Interviewer: What chemical problem does this site pose?

Designer: The target, a TIGR01244 family protein from Sphingomonadales, offers helices and adjoining loops where nonpolar side chains lie among charged ones. A nanobody has to cover the greasy parts without stranding polar groups away from water. All structures and outcomes here are model predictions, not measurements.

Interviewer: The target sequence is: MTICKHLSPNLAVRPQLGPAEIGELAAQGFKGIINARPDDEEPGQPKSSELEAEANRHGLAYTHIPVIPGQATPDDGIRFAEALRQCDGKVISFCRSGARAASLWELAGKPQ

The starting nanobody, numbered sequentially rather than by an antibody scheme, is: QVQLQESGGGLVQPGGSLRLSCAASGSISGYLLVGWYRQPPGKQREWVATINSVGLLFYADSVKGRFAISRDNAKNTVYLQMNDLKPEDTAVYYCNAQNLLTNSWGQGTQVTVSS

Here is the predicted structure of the unmutated complex.
């Protein structure tokens, strides 16, 4: 079960995902993952490299745009917009709660 | 890509105000991010404020509550209203316009806040 909030037809945001969930996201038709969370924020947090390896095994694009809470920059917004444009289909983005991912979407101009 | 020209810099006393303008050679409404950066003496260029393609405003923590970015699309001009200026605001201020393909910079305008 994927618990997420749809911000646009092509973008959903959610809390931290685990490696075991990535195959399910691929089966649901997602084409890309954007991880907005820096590594090592909490004990037991999956590393970005581990999630990227699993995404690659399922043919999903993977982008890591680590954002410290409250510190998103215009460069992060451009990277977010580029990652969305490069995925021809649905993207899911996450951080601890999904809030930073939503902030990047807003900074990028709320792309569809 | 557009060409950008800043104006309105100068010498001001602490606590004073300045309004910077950035005139674009063409439409800026198609850009994802339009805004201002500054380069303090001897330091790297740093972000100041941005207005995005849907009109949302974003500010660096150091200027929140003191600076206001705005845009006049009919004049292809972006403004930075700077209030309560401090010596640490002394810098060359640059206008910037970005989309996925281009990253355009102005020539810069000097702002000096005298101690």
């Amino acid at each position: 079960m994927t618990i997420c909030k749809h911000l646009s037809p092509n973008l959903a945001v959610r809390p931290q995902l685990g490696p075991a969930e990535i195959g399910e996201l691929a089966a649901q038709g997602f084409k890309g993952i954007i991880n907005a969370r820096p590594d090592d924020e909490e004990p037991g947090q999956p590393k970005s490299s581990e999630l990227e390896a699993e995404a690659n095994r399922h043919g999903l694009a993977y982008t890591h745009i680590p954002v410290i809470p409250g510190q998103a920059t215009p460069d992060d917004g451009i990277r977010f917009a580029e990652a969305l444009r490069q995925c021809d289909g649905k993207v899911i983005s996450f951080c601890r709660s999904g809030a930073r991912a939503a902030s990047l979407w807003e900074l990028a101009g709320k792309p569809q | 890509q557009v060409q950008l020209q800043e104006s309105g810099g100068g010498l001001v006393q602490p606590g004073g105000s300045l309004r910077l303008s950035c005139a674009a050679s063409g439409s800026i409404s198609g850009y994802l991010l339009v805004g201002w950066y500054r380069q303090p003496p001897g330091k790297q260029r740093e972000w100041v404020a941005t207005i995005n393609s849907v009109g949302l405003l974003f500010y660096a923590d150091s200027v929140k509550g003191r600076f206001a970015i705005s845009r006049d699309n009919a004049k292809n001009t972006v403004y930075l209203q700077m209030n309560d200026l401090k010596p640490e605001d002394t810098a060359v201020y640059y206008c910037n316009a970005q989309n996925l393909l281009t990253n355009s910079w102005g020539q810069g305008t000097q702002v000096t806040v005298s101690s």

Where does it sit?

Designer: In CDR1, L32 touches target I78, while L33 meets P74, I78 and L107. Framework W47 also rests on P74. CDR2 covers the target's E106 to G109, and CDR3 lies along I78 to R85. This is our initial template, the running best against which each trial is compared.

Interviewer: Would L32K/V54N/L56Y/N99A be predicted to tighten or loosen the grip on the target?

Designer: Loosen it greatly. Binder L32, V54 and L56 rest on target I78, G109 and E106 respectively, and N99 grazes I78. The variant has no reliable pose. Losing nonpolar contact may matter, but no single change can be blamed.

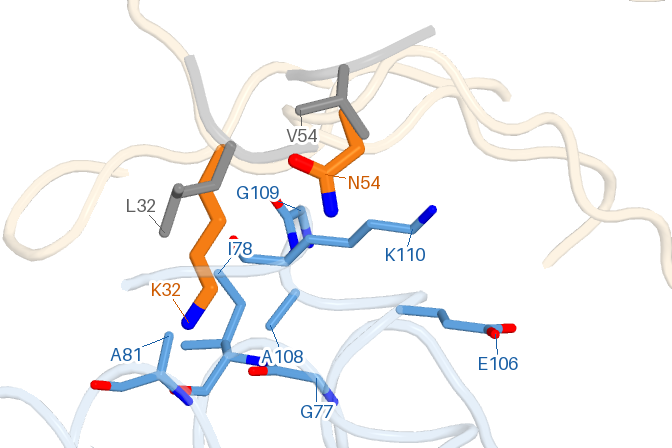
L32K and V54N near target I78 and G109, overlaid on the template's pose, with old side chains gray, new ones orange and target residues blue. Only one of the repeated predictions is pictured each time, with dashes for its possible hydrogen bonds; some don't hold up in repeat predictions, and the text doesn't count them.

Interviewer: Characterise the predicted effect of L32E/L33F/S53Y/F58E on binding.

Designer: Strongly unfavourable, with no dependable placement. Glutamates replace the binder's nonpolar contacts with target I78 and L107, which could be costly, but rings also arrive at position 33 and at 53, beside target A108 and G109.

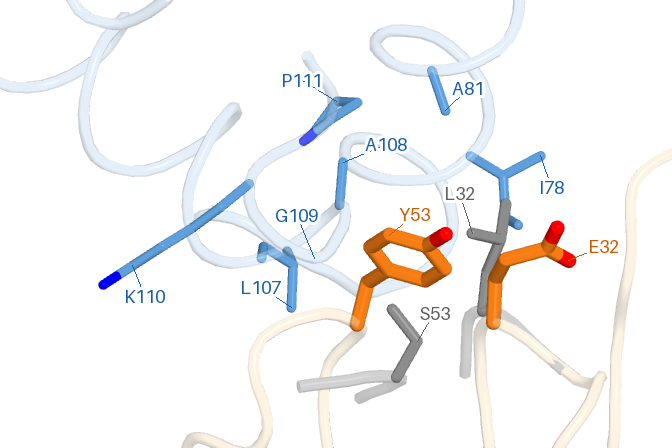
S53Y and L32E near target I78, A108 and G109, overlaid on the template's pose.

Interviewer: Give me a call on N52M/L56M/F58L/L100V: keep, cut, or indifferent?

Designer: Cut; predicted binding is far worse and the pose uncertain. Binder N52 hydrogen-bonds to the backbone of target E106 and L107, which methionine's side chain cannot mimic. The other changes alter residues resting on E106, L107 and the A81 to R85 stretch, so the cause is unresolved.

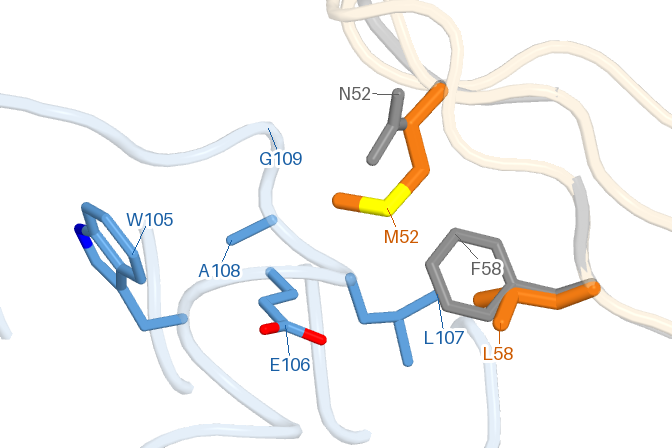
N52M and F58L near target E106 and L107, overlaid on the template's pose.

Interviewer: Would L33A tighten or loosen the modelled grip?

Designer: Loosen it sharply, leaving no trustworthy pose. This CDR1 leucine spans target P74, I78 and L107, and a methyl group is probably too short to bridge them.

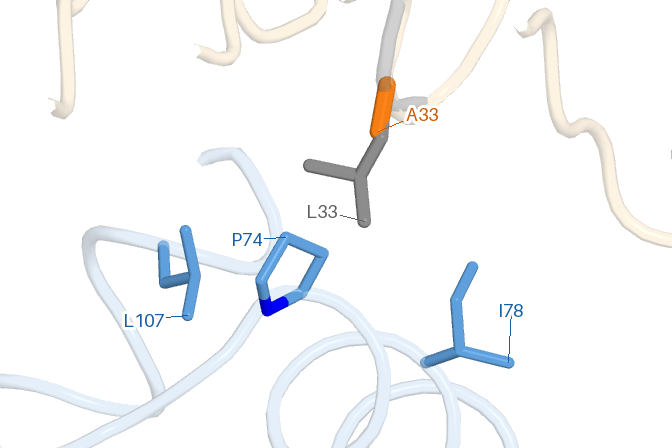
L33A near target P74, I78 and L107, overlaid on the template's pose.

Interviewer: What is the expected effect of L33S?

Designer: Very unfavourable, again without a credible pose. Serine is small and polar, so it presumably leaves the same nonpolar patch unfilled.

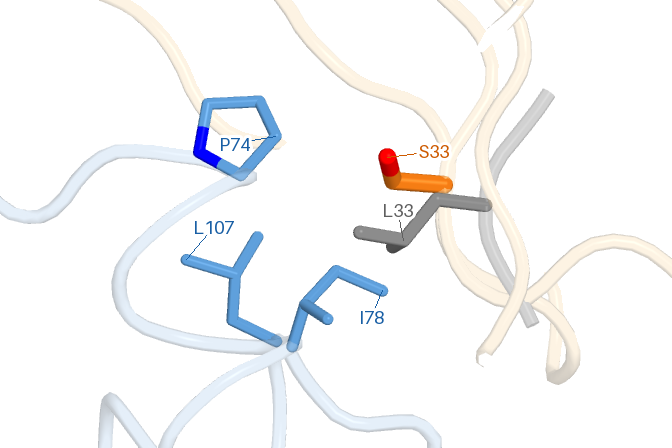
L33S with target P74, I78 and L107.

Interviewer: Keep or cut L56F?

Designer: Cut; modelled binding worsens greatly. This CDR2 leucine lies against target E106. Phenylalanine preserves the nonpolar character but yields no convincing pose, suggesting that its broad, rigid ring fits poorly.

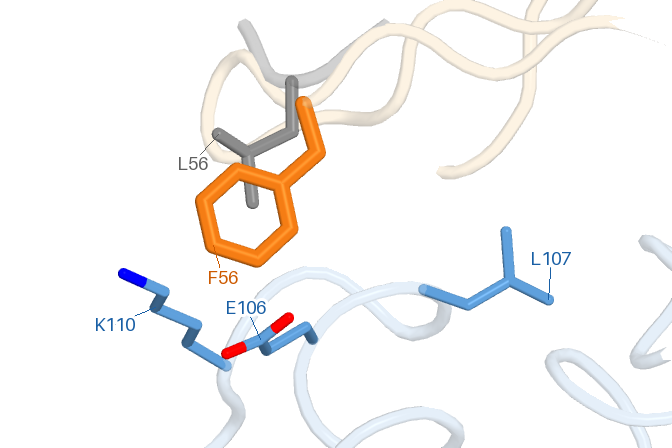
L56F near target E106, L107 and K110, overlaid on the template's pose.

Interviewer: Would L56N be expected to tighten or loosen the grip?

Designer: Loosen it, plainly though less drastically, and the pose is unsettled. Asparagine is near leucine's size but polar. Taken with phenylalanine, that suggests both shape and greasiness matter against target E106.

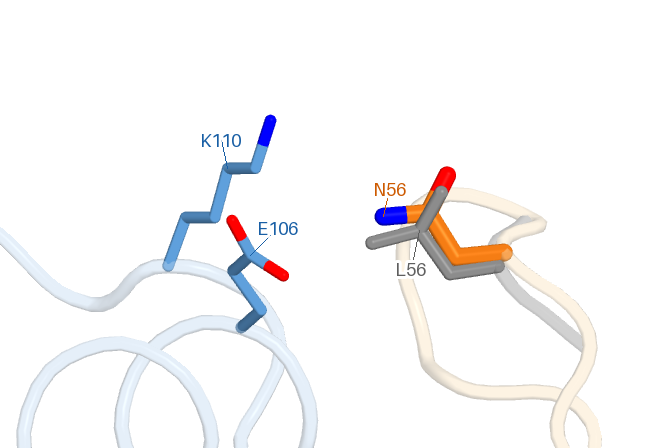
L56N with target E106 and K110.

Interviewer: Characterise L32Y/N52T/S53R/L100E.

Designer: Predicted binding suffers badly, and no firm pose emerges. Binder position 100 faces target A81, E82 and R85, so glutamate could meet repulsion as well as attraction. N52's backbone bonds and L32's contact with I78 are also at risk, and these effects cannot be separated.

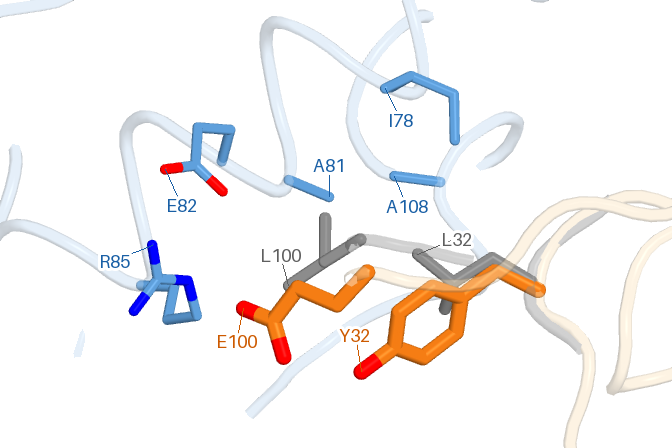
L100E and L32Y near target I78, A81, E82 and R85, overlaid on the template's pose.

Interviewer: Your call on G30S/S53N/V54R/Q98R?

Designer: Keep; predicted binding improves, and all four enter the template. In CDR3, R98 retains glutamine's contact with target I78 and adds a salt bridge to D75. R54 rests on G109 as valine does, N53 only brushes it, and position 30 makes no lasting contact either way. Binder L33 loses touch with L107. The salt bridge is a plausible contributor, though this trial does not isolate it.

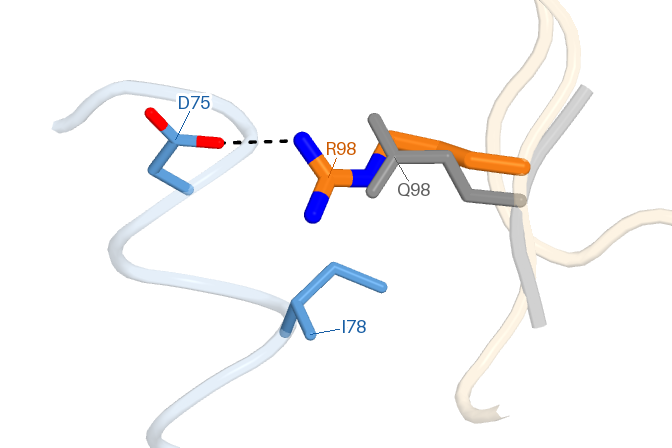
Q98R with target D75 and I78.

Interviewer: Would L33F tighten or loosen the predicted grip?

Designer: Tighten it, so it joins the template. Leucine now reaches only target P74 and I78; phenylalanine adds G77 and regains L107. Glycine has no side chain, which probably leaves room for the ring. Elsewhere, binder T50 gains contact with P74 and framework D61 hydrogen-bonds to Q71, while L100 loses E82. The same change is part of an earlier losing combination, showing how a group can mask a useful member.

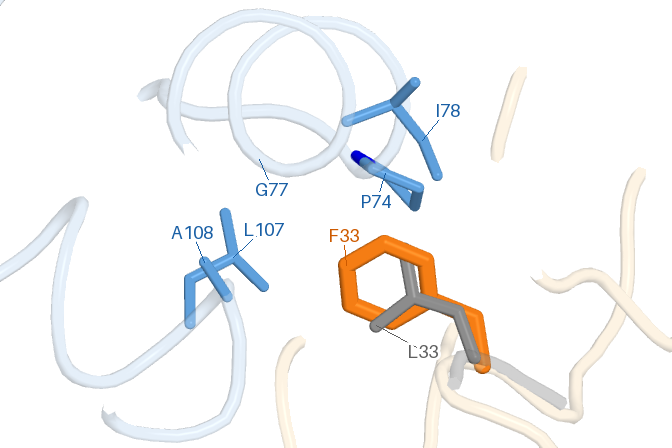
L33F with target P74, G77, I78 and L107.

Interviewer: How does N99M affect computed binding?

Designer: Very unfavourably, with no reliable pose. This CDR3 asparagine only skims target I78, so the contacts don't explain the loss. It may support the loop's shape.

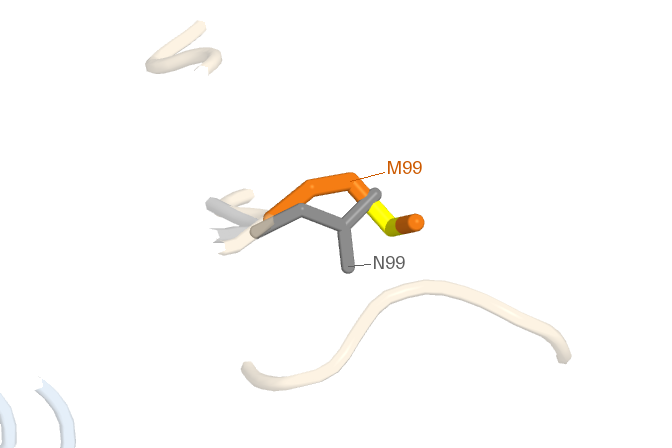
N99M, with no target residue close enough to be drawn.

Interviewer: Keep, cut, or indifferent on F33L/N53T/R54F/L100I?

Designer: Cut; expected binding falls steeply. L33 gives up target G77, and T53 still just grazes G109. In the current template, R54 hydrogen-bonds to the backbone of G109 and K110; phenylalanine merely leans on them. I100 touches A81, E82 and R85 instead of I78. Binder L32 also loses its present contact with A108, T50 loses P74, and N52 loses its bond to L107. The damage cannot be pinned on one change.

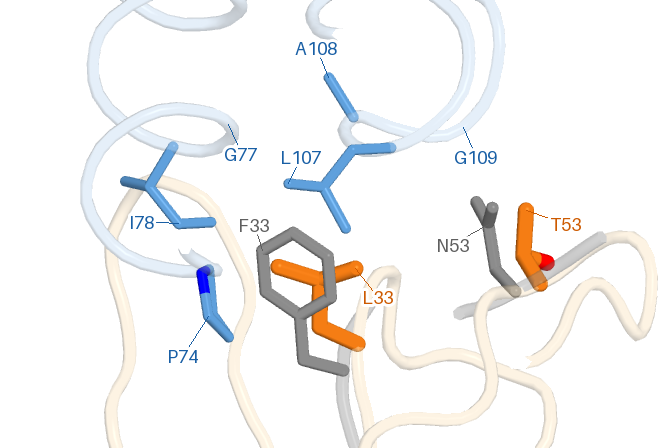
F33L and N53T with target P74, G77, I78, L107 and G109.

Interviewer: Would L32I/F33L/N99W/L100S tighten or loosen the grip?

Designer: Loosen it severely in the prediction, with no dependable pose. The ring at 33 goes, serine replaces a leucine touching target I78, the residue against A108 is reshaped, and position 99 gains bulk. Any could contribute.

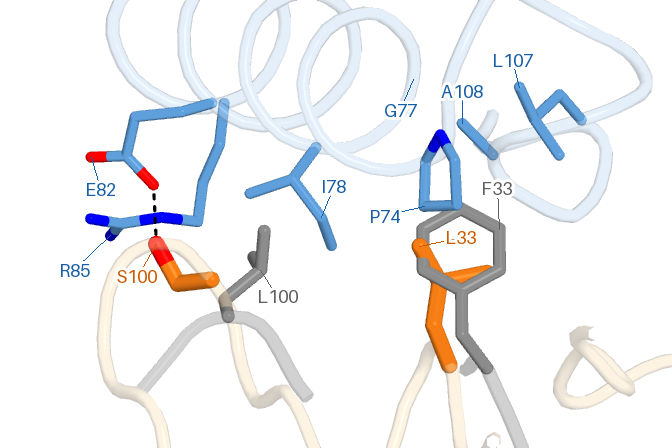
F33L and L100S with target P74, G77, I78 and R85.

Interviewer: Characterise the modelled effect of L32V/F33L/N52S/L100G.

Designer: Strongly unfavourable, and the placement is uncertain. Every side chain shrinks, plausibly thinning the contact with target A108, G77 and I78, while serine may fall short of the backbone that binder N52 reaches.

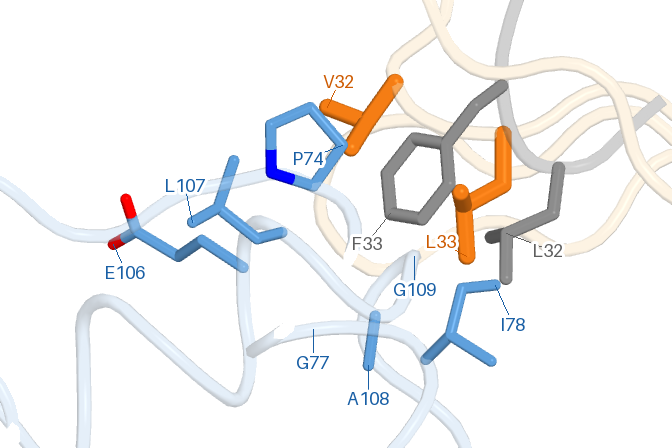
F33L and L32V with target P74, G77, I78 and A108.

Interviewer: And the call on L32Y/F33Y/F58I/N99M?

Designer: Cut; predicted binding is much worse, without a credible pose. Tyrosines add bulk by target A108 and a hydroxyl by the P74 patch, and isoleucine removes the ring on L107. But N99M is very damaging alone, so this says little about the others.

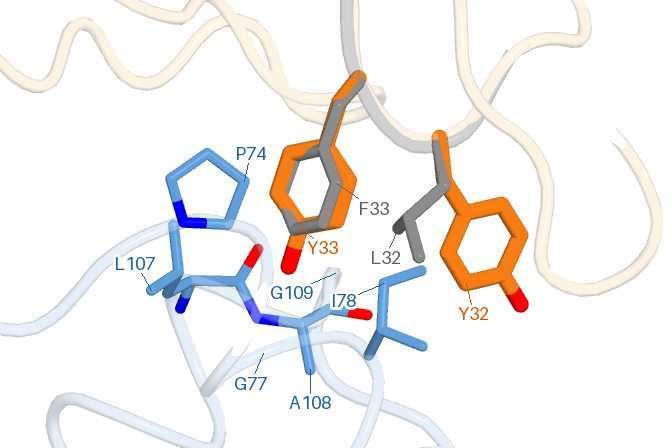
F33Y and L32Y near target P74, I78, L107 and A108, overlaid on the template's pose.

Interviewer: Would T50L be predicted to tighten or loosen the grip?

Designer: Loosen it greatly. Both side chains at this CDR2 position touch target P74, and binder L32 gains contact with I78. However, R54 loses its bonds to G109 and K110, and D61 its bond to Q71. The larger leucine may nudge the binder out of register.

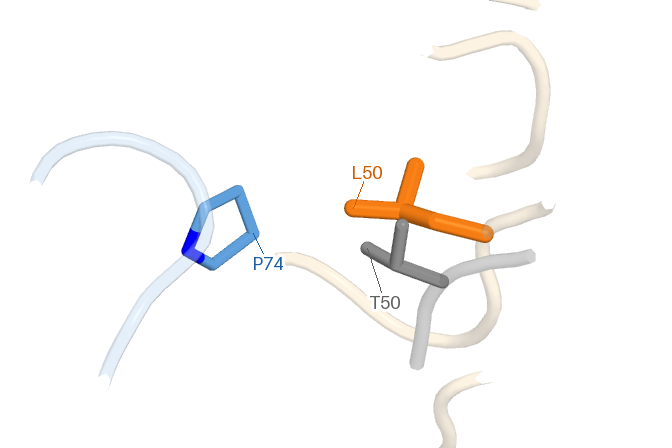
T50L with target P74.

Interviewer: What is the expected effect of R54Y?

Designer: Binding suffers heavily. Tyrosine lies against target G109 and K110 but lacks arginine's hydrogen bonds to their backbone, and binder R98 slips off I78. A long, flexible donor seems to suit this loop better than a ring.

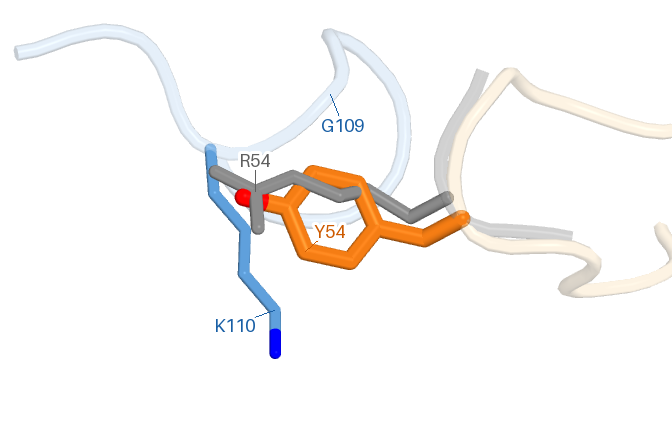
R54Y with target G109 and K110.

Interviewer: Keep or cut F33W?

Designer: Cut; computed binding worsens greatly and no firm pose remains. Phenylalanine already spans target P74, G77, I78 and L107, and tryptophan's double ring probably overfills that space.

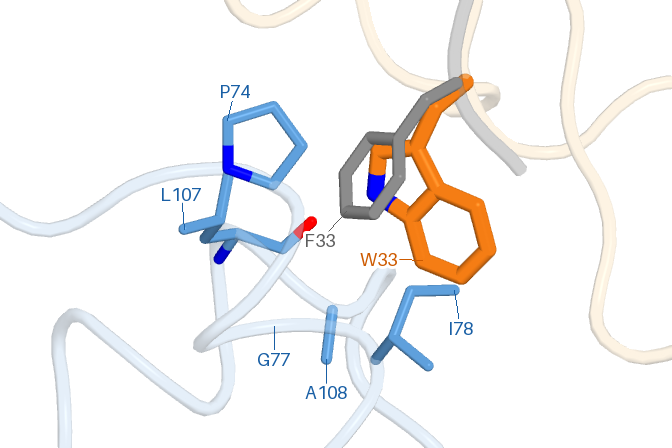
F33W near target P74, G77, I78 and L107, overlaid on the template's pose.

Interviewer: Would R98L tighten or loosen the modelled grip?

Designer: Loosen it, plainly. Leucine keeps the contact with target I78, and binder L100 regains E82, but the salt bridge to D75 disappears. That supports a role for the charge pair.

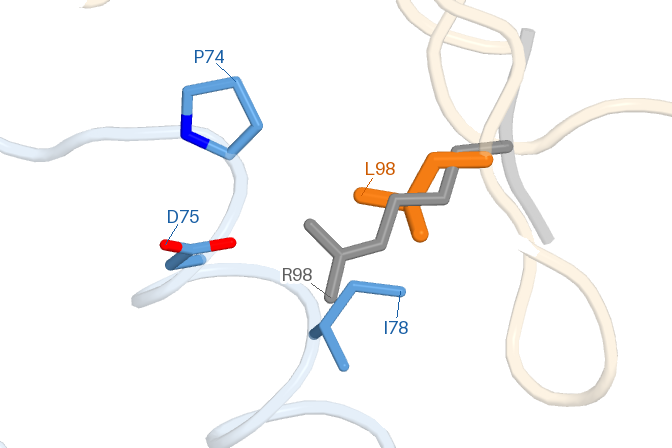
R98L with target P74, D75 and I78.

Interviewer: Which design is best overall?

Designer: The one carrying G30S/L33F/S53N/V54R/Q98R. It is predicted to bind far better than the start, with moderate confidence in its interface.

Its sequence is: QVQLQESGGGLVQPGGSLRLSCAASGSISSYLFVGWYRQPPGKQREWVATINNRGLLFYADSVKGRFAISRDNAKNTVYLQMNDLKPEDTAVYYCNARNLLTNSWGQGTQVTVSS

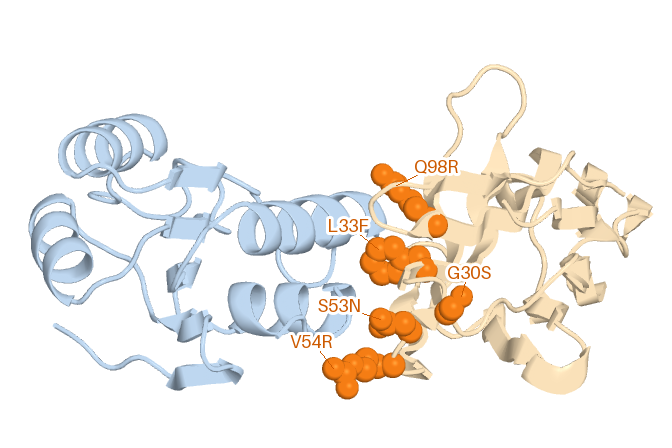
The whole final complex, with the target pale blue, the binder pale orange and side chains that differ from the start as orange spheres.

Interviewer: What does this target want from a binder?

Designer: The predictions favour a well-fitted nonpolar centre with polar anchors around it. Phenylalanine at binder position 33 covers target P74, G77, I78 and L107; leucine does less well, and alanine, serine and tryptophan fare badly. Around it, W47 and the compact T50 meet P74, F58 meets L107, and leucines at 32, 56 and 100 meet A108, E106 and I78, though of these only 50 and 56 are tested singly.

For anchors, they favour arginine at 98 to pair with target D75, and arginine at 54 to bond to the G109 and K110 backbone. N52's bonds to the E106 and L107 backbone and D61's to Q71 complete the modelled interface. The predictions argue against extra bulk at 50, a ring or an amide at 56, trading either arginine for greasy contact, and assuming that N99 is free to change because it hardly meets the target.